The target was Hfq, an RNA-binding protein from Bacillota.

Target sequence: MQNKINLQDNFLTRARRGKLNVTVFLMNGYQLRGVIAGFDPFVVVLMTDNKQQVIYKHAISTIVPERALELEAAVD

Starting minibinder sequence: SRIDREAIRRLREVVERYPDPEELRRAAVAPARELARQGYGVNALVWLEMPSVSAEDAARHLRITLRHLEEAAAQ

Predicted structure:
Amino acid sequence: MQNKINLQDNFLTRARRGKLNVTVFLMNGYQLRGVIAGFDPFVVVLMTDNKQQVIYKHAISTIVPERALELEAAVD
Amino acid sequence: SRIDREAIRRLREVVERYPDPEELRRAAVAPARELARQGYGVNALVWLEMPSVSAEDAARHLRITLRHLEEAAAQ
Repeated sequence: MQNKINLQDNFLTRARRGKLNVTVFLMNGYQLRGVIAGFDPFVVVLMTDNKQQVIYKHAISTIVPERALELEAAVD
Repeated sequence: SRIDREAIRRLREVVERYPDPEELRRAAVAPARELARQGYGVNALVWLEMPSVSAEDAARHLRITLRHLEEAAAQ
């Protein structure tokens, strides 16, 4: 009935709107730095050196923003 | 805006205390959510709470993510 708002969507929206520099840690330990340009349920688009990189969410370990965020808890 | 090292240590303690994936999954939600609210390890929390993900897969993702958070905090 009620849509669940998750922290992942909140994070990606805030990081994209704020043009935050992030470090994307992949599950294999590889790291990518850039700004989130977009996302959907399956992918995150990272802008690095004016190139777009499409990263599947299942390959992501964590995205570390350059500064801590204050994300709202899910609304019920 | 530094990574919350104490929250990371709390999550490490939980991971070490509960090697069983089902127990770890239950115990890790609260400390993982604390980090996720700051923007850290959000994917790991999603996997911990997603019913379609096995406890083994959620635990594996959590352990890998914790290692990466520890690396980031050391930098």

All structures and effects on binding were predicted by computer, and none was measured.

## Mutant 1

Arg33 to Gln, Tyr40 to Phe, Asn43 to Gln and Glu71 to Phe, made together in the binder, probably made no difference to predicted binding. Phe40 lay against target Val64, Pro65 and Ala68, as tyrosine had. Gln43 kept a hydrogen bond to target Gln8 but lost those to the Lys57 and Ile60 backbones. Phe71 settled onto target Phe25, and position 33 stayed out of steady contact. Gains and losses may have cancelled, and the starting design remained the parent sequence.

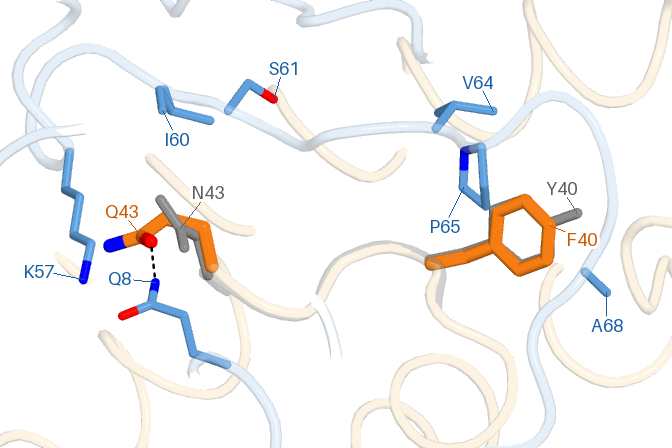
Tyr40 to Phe and Asn43 to Gln, with old side chains gray, new ones orange, and target residues including Gln8, Lys57, Val64 and Pro65 blue. The close-ups each come from a single predicted structure, whose polar contacts are dashed; the description keeps to bonds found in a majority of the models.

## Mutant 2

Val46 to Asp, in the binder's third helix, was predicted to be unfavorable for binding. Valine had rested on target Gln8, which aspartate only grazed, and binder Asn43 lost its bond to the target's Lys57 backbone. The substitution seemed to trade packing for an unpartnered charge, and it was dropped.

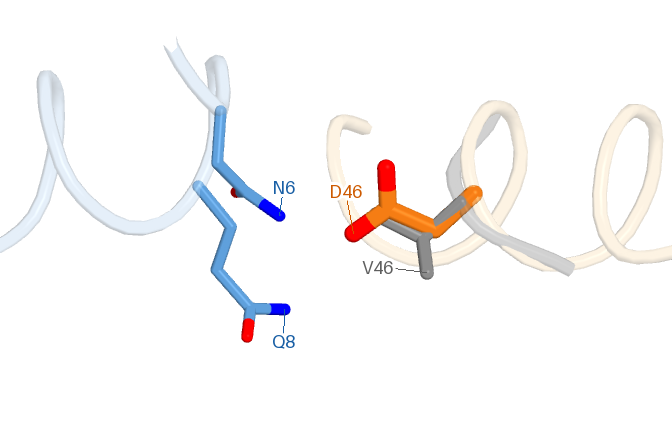
Val46 to Asp beside target Asn6 and Gln8.

## Mutant 3

The Val42 to Phe variant was expected to bind less avidly than the parent sequence. This third-helix valine had nestled against target Leu7, Gln8 and Phe11. Phenylalanine exchanged Leu7 for Ile63, while binder Tyr40 and Thr65 lost packing against target Ala68 and Thr62, respectively. The ring may have been too bulky for this largely nonpolar patch. Valine stayed.

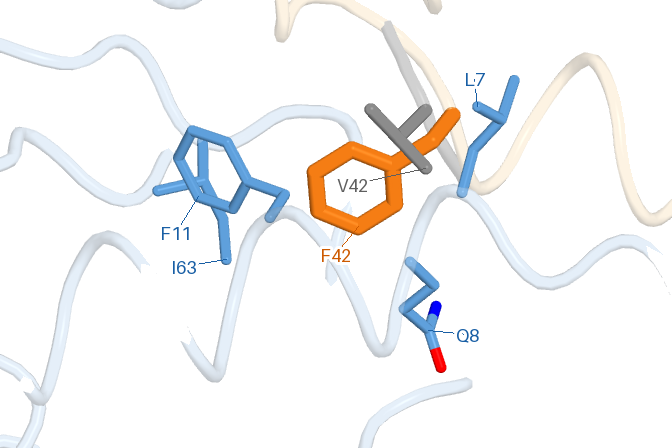
Val42 to Phe among target Leu7, Gln8, Phe11 and Ile63.

## Mutant 4

Gln38 to His, at the end of the binder's second helix, probably improved binding, according to the prediction. Both residues made the same backbone-to-backbone hydrogen bond with target Leu69. Elsewhere, binder Asn43 lost two bonds to the target backbone, and the binder's own Leu69 came away from target Thr62. The contacts didn't explain the gain, but His38 entered the parent sequence.

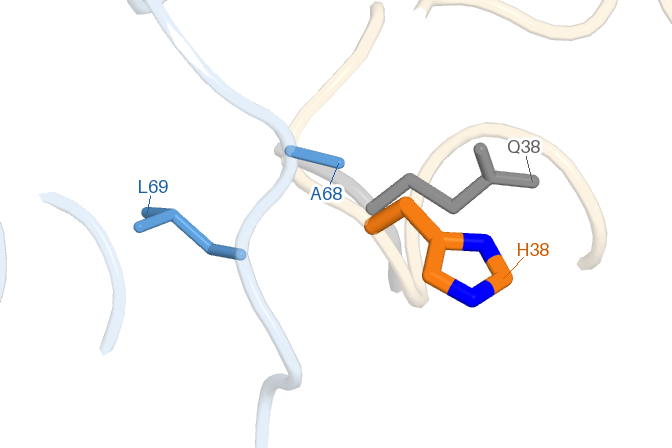
Gln38 to His near target Ala68 and Leu69.

## Mutant 5

Gly39 to Ser, in the loop just after that helix, was computed to be unfavorable for binding. Glycine had made only glancing contacts, whereas serine pressed against target Phe11 and Leu69 and bonded to the Leu69 backbone. But consider its binder neighbors: His38 and Tyr40 each lost a bond to the target backbone, and Val42 lost target Phe11. A side chain here apparently displaced them. Glycine was kept.

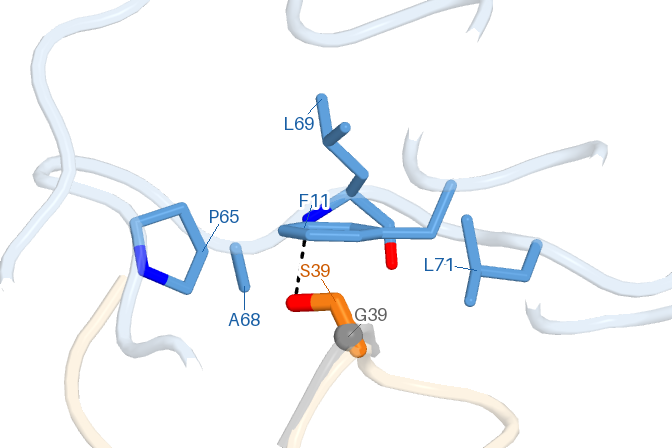
Gly39 to Ser with target Phe11, Pro65, Ala68, Leu69 and Leu71.

## Mutant 6

The Ser1 to Phe variant was predicted to bind far less avidly than the parent sequence. The binder's first residue exchanged a backbone hydrogen bond with target Ala68 for packing against Arg67. Binder Tyr40 also lost its bond to Ala68, and Val42 lost target Phe11. The large ring may have unsettled the grip on this target loop, outweighing contacts gained by binder Asn43 and His68. It was discarded.

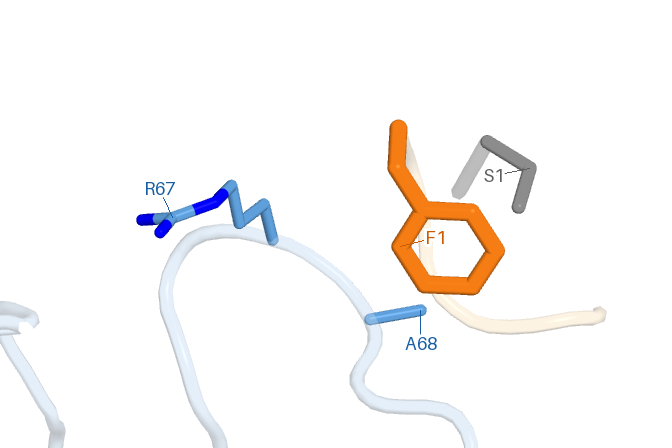
Ser1 to Phe beside target Arg67 and Ala68.

## Mutant 7

Leu69 to Met, in the binder's fourth helix, probably impaired binding, and the predicted loss was large. Leucine had only brushed target Thr62 and Val64. Methionine packed against Thr62, and binder His68 gained contacts too. However, binder Tyr40 lost its hold on target Ala68, and binder His61 its bond to the target's Ile60 backbone. Closer local packing may have shifted the wider fit, and leucine remained.

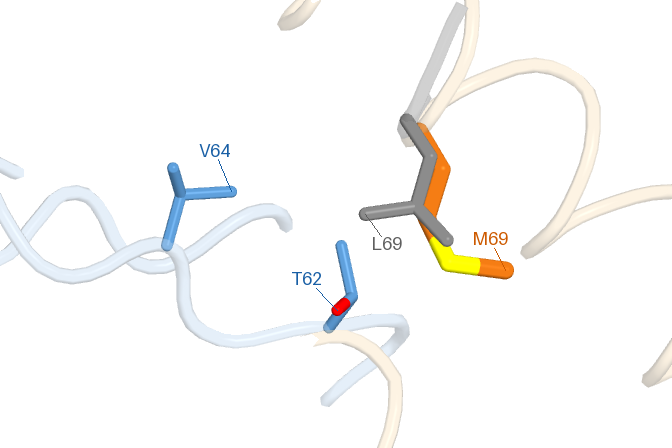
Binder Leu69 to Met near target Thr62 and Val64.

## Mutant 8

Asn43 to His, in the third helix, was unfavorable for modelled binding. Histidine preserved the hydrogen bond to target Gln8 and added packing against Gln8, Ile60 and Ile63, so the contacts offered no clear explanation. Perhaps a small amide suited this spot beside the target backbone better than a ring. Asparagine was retained.

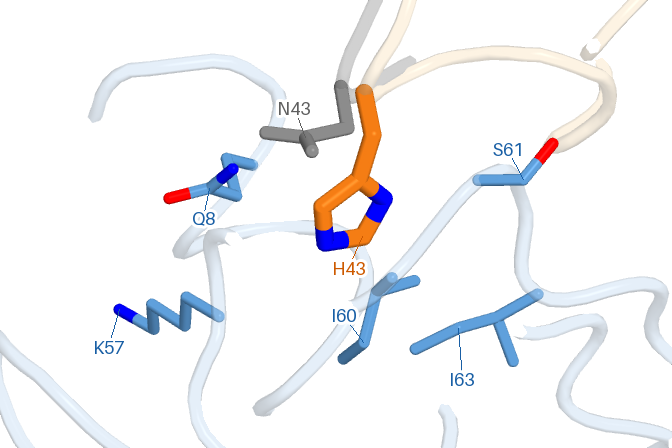
Asn43 to His with target Gln8, Lys57, Ile60, Ser61 and Ile63.

## Mutant 9

The Gly39 to Ala variant was expected to bind less avidly than the parent sequence. The added methyl met target Phe11 and Pro65, and some contacts formed elsewhere. Yet, just as with serine, binder His38 and Tyr40 lost their bonds to the target's Leu69 and Ala68 backbones. Even a methyl seemed too much for this loop, so glycine stayed.

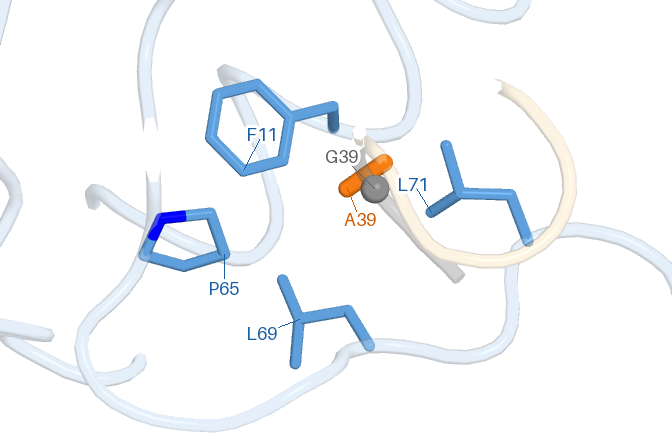
Gly39 to Ala among target Phe11, Pro65, Leu69 and Leu71.

## Mutant 10

Arg2 to Asn, near the binder's amino terminus, probably improved predicted binding. Arginine had made no lasting contact, and asparagine merely skimmed target Glu66, Arg67 and Ala68. Removing a positive charge near Arg67 might have helped, though such faint contacts couldn't settle the reason. Asn2 joined His38 in the parent sequence.

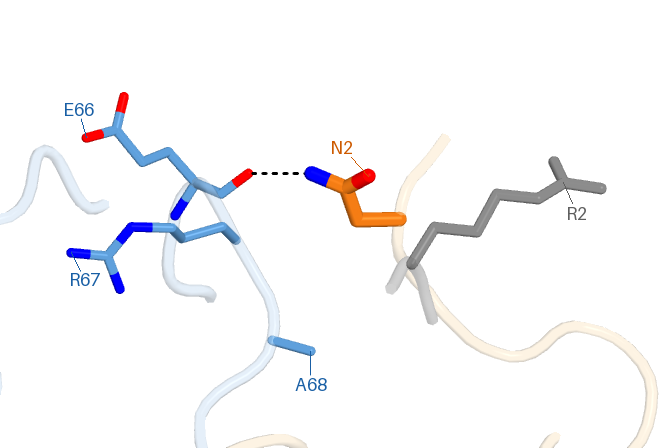
Arg2 to Asn near target Glu66, Arg67 and Ala68.

## Mutant 11

Val46 to Asp, now on the updated parent sequence, was predicted to be strongly unfavorable for binding. Both side chains scarcely reached target Gln8. Binder Asn43 gained a bond to Gln8, and binder Leu69 gained packing against target Thr62, so the contacts didn't account for the loss. An unpartnered carboxylate was again a possible cause, and the mutant was set aside.

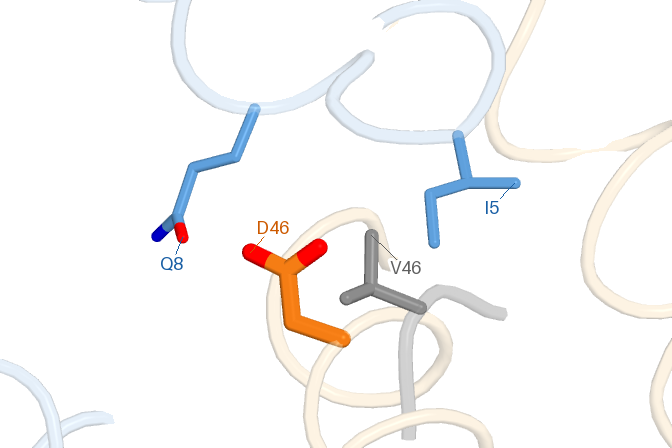
Val46 to Asp beside target Ile5 and Gln8.

## Mutant 12

The variant combining Asn2 to Tyr, Tyr40 to Ser, His68 to Trp and Ala72 to Ile was expected to bind far less avidly than the parent sequence. Ser40 made a backbone hydrogen bond to target Thr62 but gave up the ring's packing against Val64, Pro65 and Ala68. Tyr2 touched that Ala68. In the fourth helix, Trp68 traded a bond to target Ser61 for one to the Leu26 backbone and spread onto Gly29 and Tyr30, while Ile72 kept target Phe25 but lost Val64. Losing the ring at 40 was a plausible cost, though no substitution was isolated. None was kept.

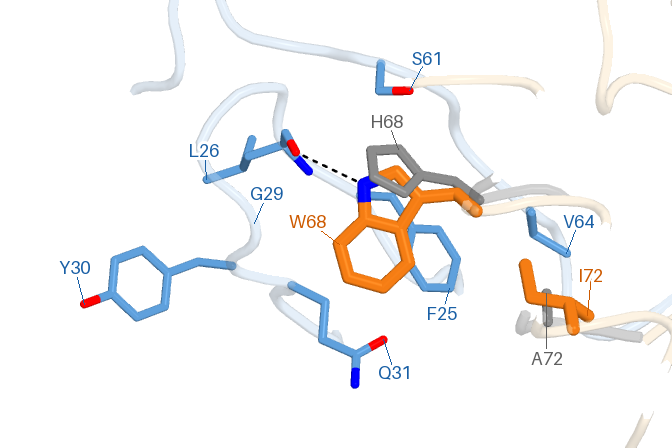
His68 to Trp and Ala72 to Ile with target residues including Phe25, Leu26, Tyr30, Ser61 and Val64.

## Mutant 13

Val42 to Lys, Val46 to Tyr, His61 to Leu and Ala72 to Trp together probably impaired binding, by a large computed margin. Lys42 bonded to the target's Leu7 backbone but brought a charge beside nonpolar Leu7 and Phe11. Tyr46 found no steady partner, while Leu61 and Trp72 kept their predecessors' packing partners. Binder Asn43 gained hydrogen bonds, but His38 and Tyr40 lost bonds to the target loop. Either that loosening or the lysine could have mattered, and all four substitutions were dropped.

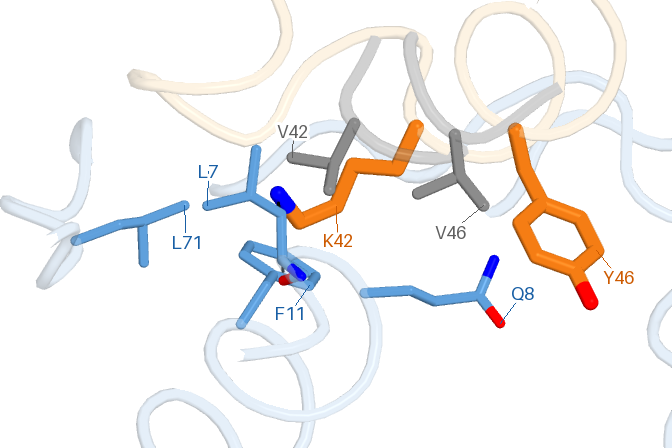
Val42 to Lys and Val46 to Tyr with target Leu7, Gln8, Phe11 and Leu71.

## Mutant 14

Glu34 to Arg, Val46 to Asp, Trp47 to Arg and Thr65 to Ser were together predicted to be favorable for binding. This time Asp46 hydrogen-bonded to target Asn6 and lay against Gln8. Next door, Arg47 bonded to the target's Lys57 backbone, where the parent's tryptophan had made no steady contact. Arg34, like the glutamate, had no lasting target partner. Ser65 gave up threonine's bonds to target Ser61 and its packing against Thr62, which binder Leu69 now contacted.

Why was aspartate acceptable now? The neighboring arginine may have balanced its charge and helped orient it, but no single substitution could be credited. All four entered the parent sequence.

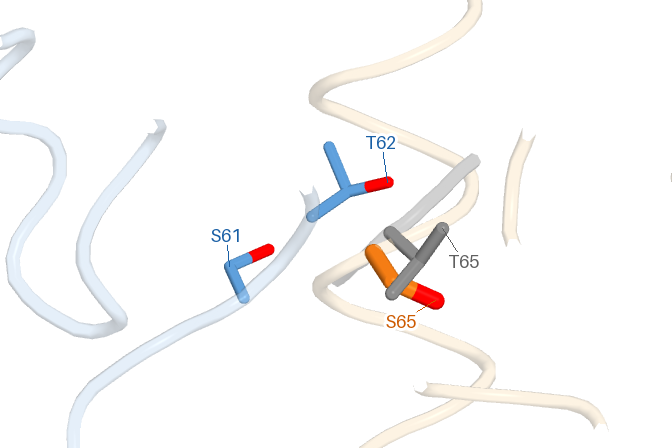
Thr65 to Ser beside target Ser61 and Thr62.

## Mutant 15

The Asp46 to Gln variant was expected to bind about as well as the parent sequence. Glutamine still lay against target Gln8 and hydrogen-bonded to it instead of to Asn6. That suggested a partnered polar group was enough here, with no need for a negative charge. Aspartate remained.

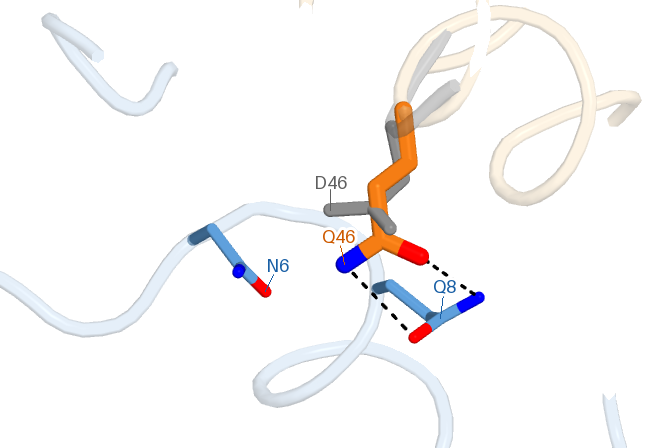
Asp46 to Gln with target Asn6 and Gln8.

## Mutant 16

Glu71 to Gly, in the fourth helix, probably made no difference to predicted binding. Glutamate had only grazed target Phe25, and glycine made no steady contact. As the phenylalanine in the first mutant had also suggested, this position seemed peripheral. The parent sequence was unchanged.

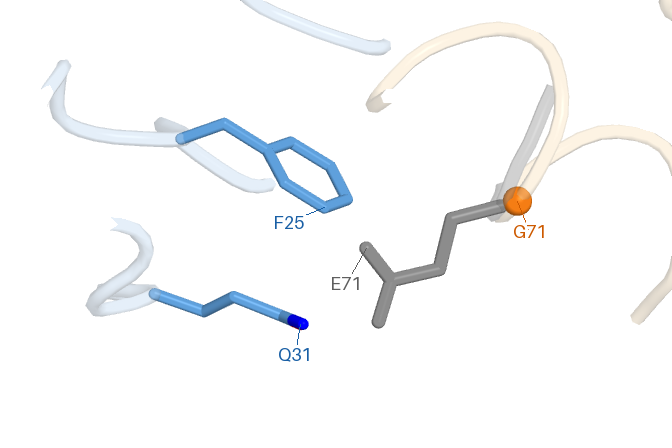
Glu71 to Gly near target Phe25 and Gln31.

## What the predictions favored

The best design carried Arg2 to Asn, Glu34 to Arg, Gln38 to His, Val46 to Asp, Trp47 to Arg and Thr65 to Ser. It was predicted to bind far better than the start, with a confidently modelled interface.

Final sequence: SNIDREAIRRLREVVERYPDPEELRRAAVAPARRLARHGYGVNALDRLEMPSVSAEDAARHLRISLRHLEEAAAQ

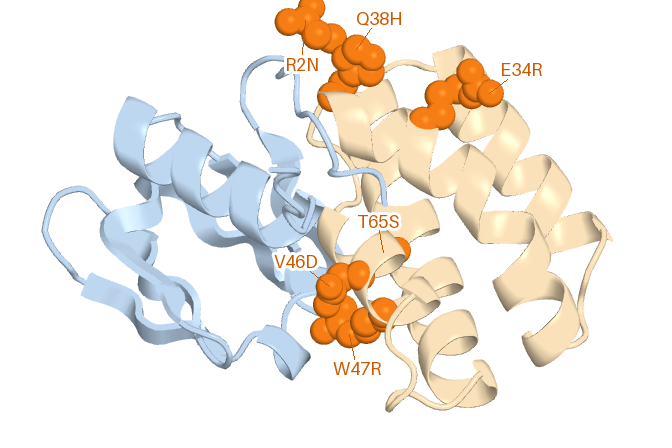
The whole final complex, with the target pale blue, the binder pale orange and side chains that differ from the start as orange spheres.

So what did Hfq want? The predictions favored a close fit along its loop from Ala68 to Leu71. Binder Arg37, His38 and Tyr40 bonded to that backbone, and His38 also reached target Glu70. This fit appeared to need glycine at binder position 39 and an aromatic ring at 40, lying over target Val64 and Pro65.

In the binder's third helix, they favored compact, nonpolar Val42 against target Leu7 and Phe11, and a small amide at 43 bonding to target Gln8. Aspartate or glutamine served at 46 in the design where Arg47 reached the target backbone. In the fourth helix, His61, Ile64, His68, Leu69 and small Ala72 covered target Phe25, Met27, Ser61, Thr62 and Val64, with the histidines adding hydrogen bonds, although only binder Leu69 was varied alone.

The predictions argued against a side chain at binder position 39, rings at 1, 42 or 43, methionine at 69, and aspartate introduced alone at 46. Above all, they favored preserving the hydrogen bonds to the target's loop over adding local packing at their expense.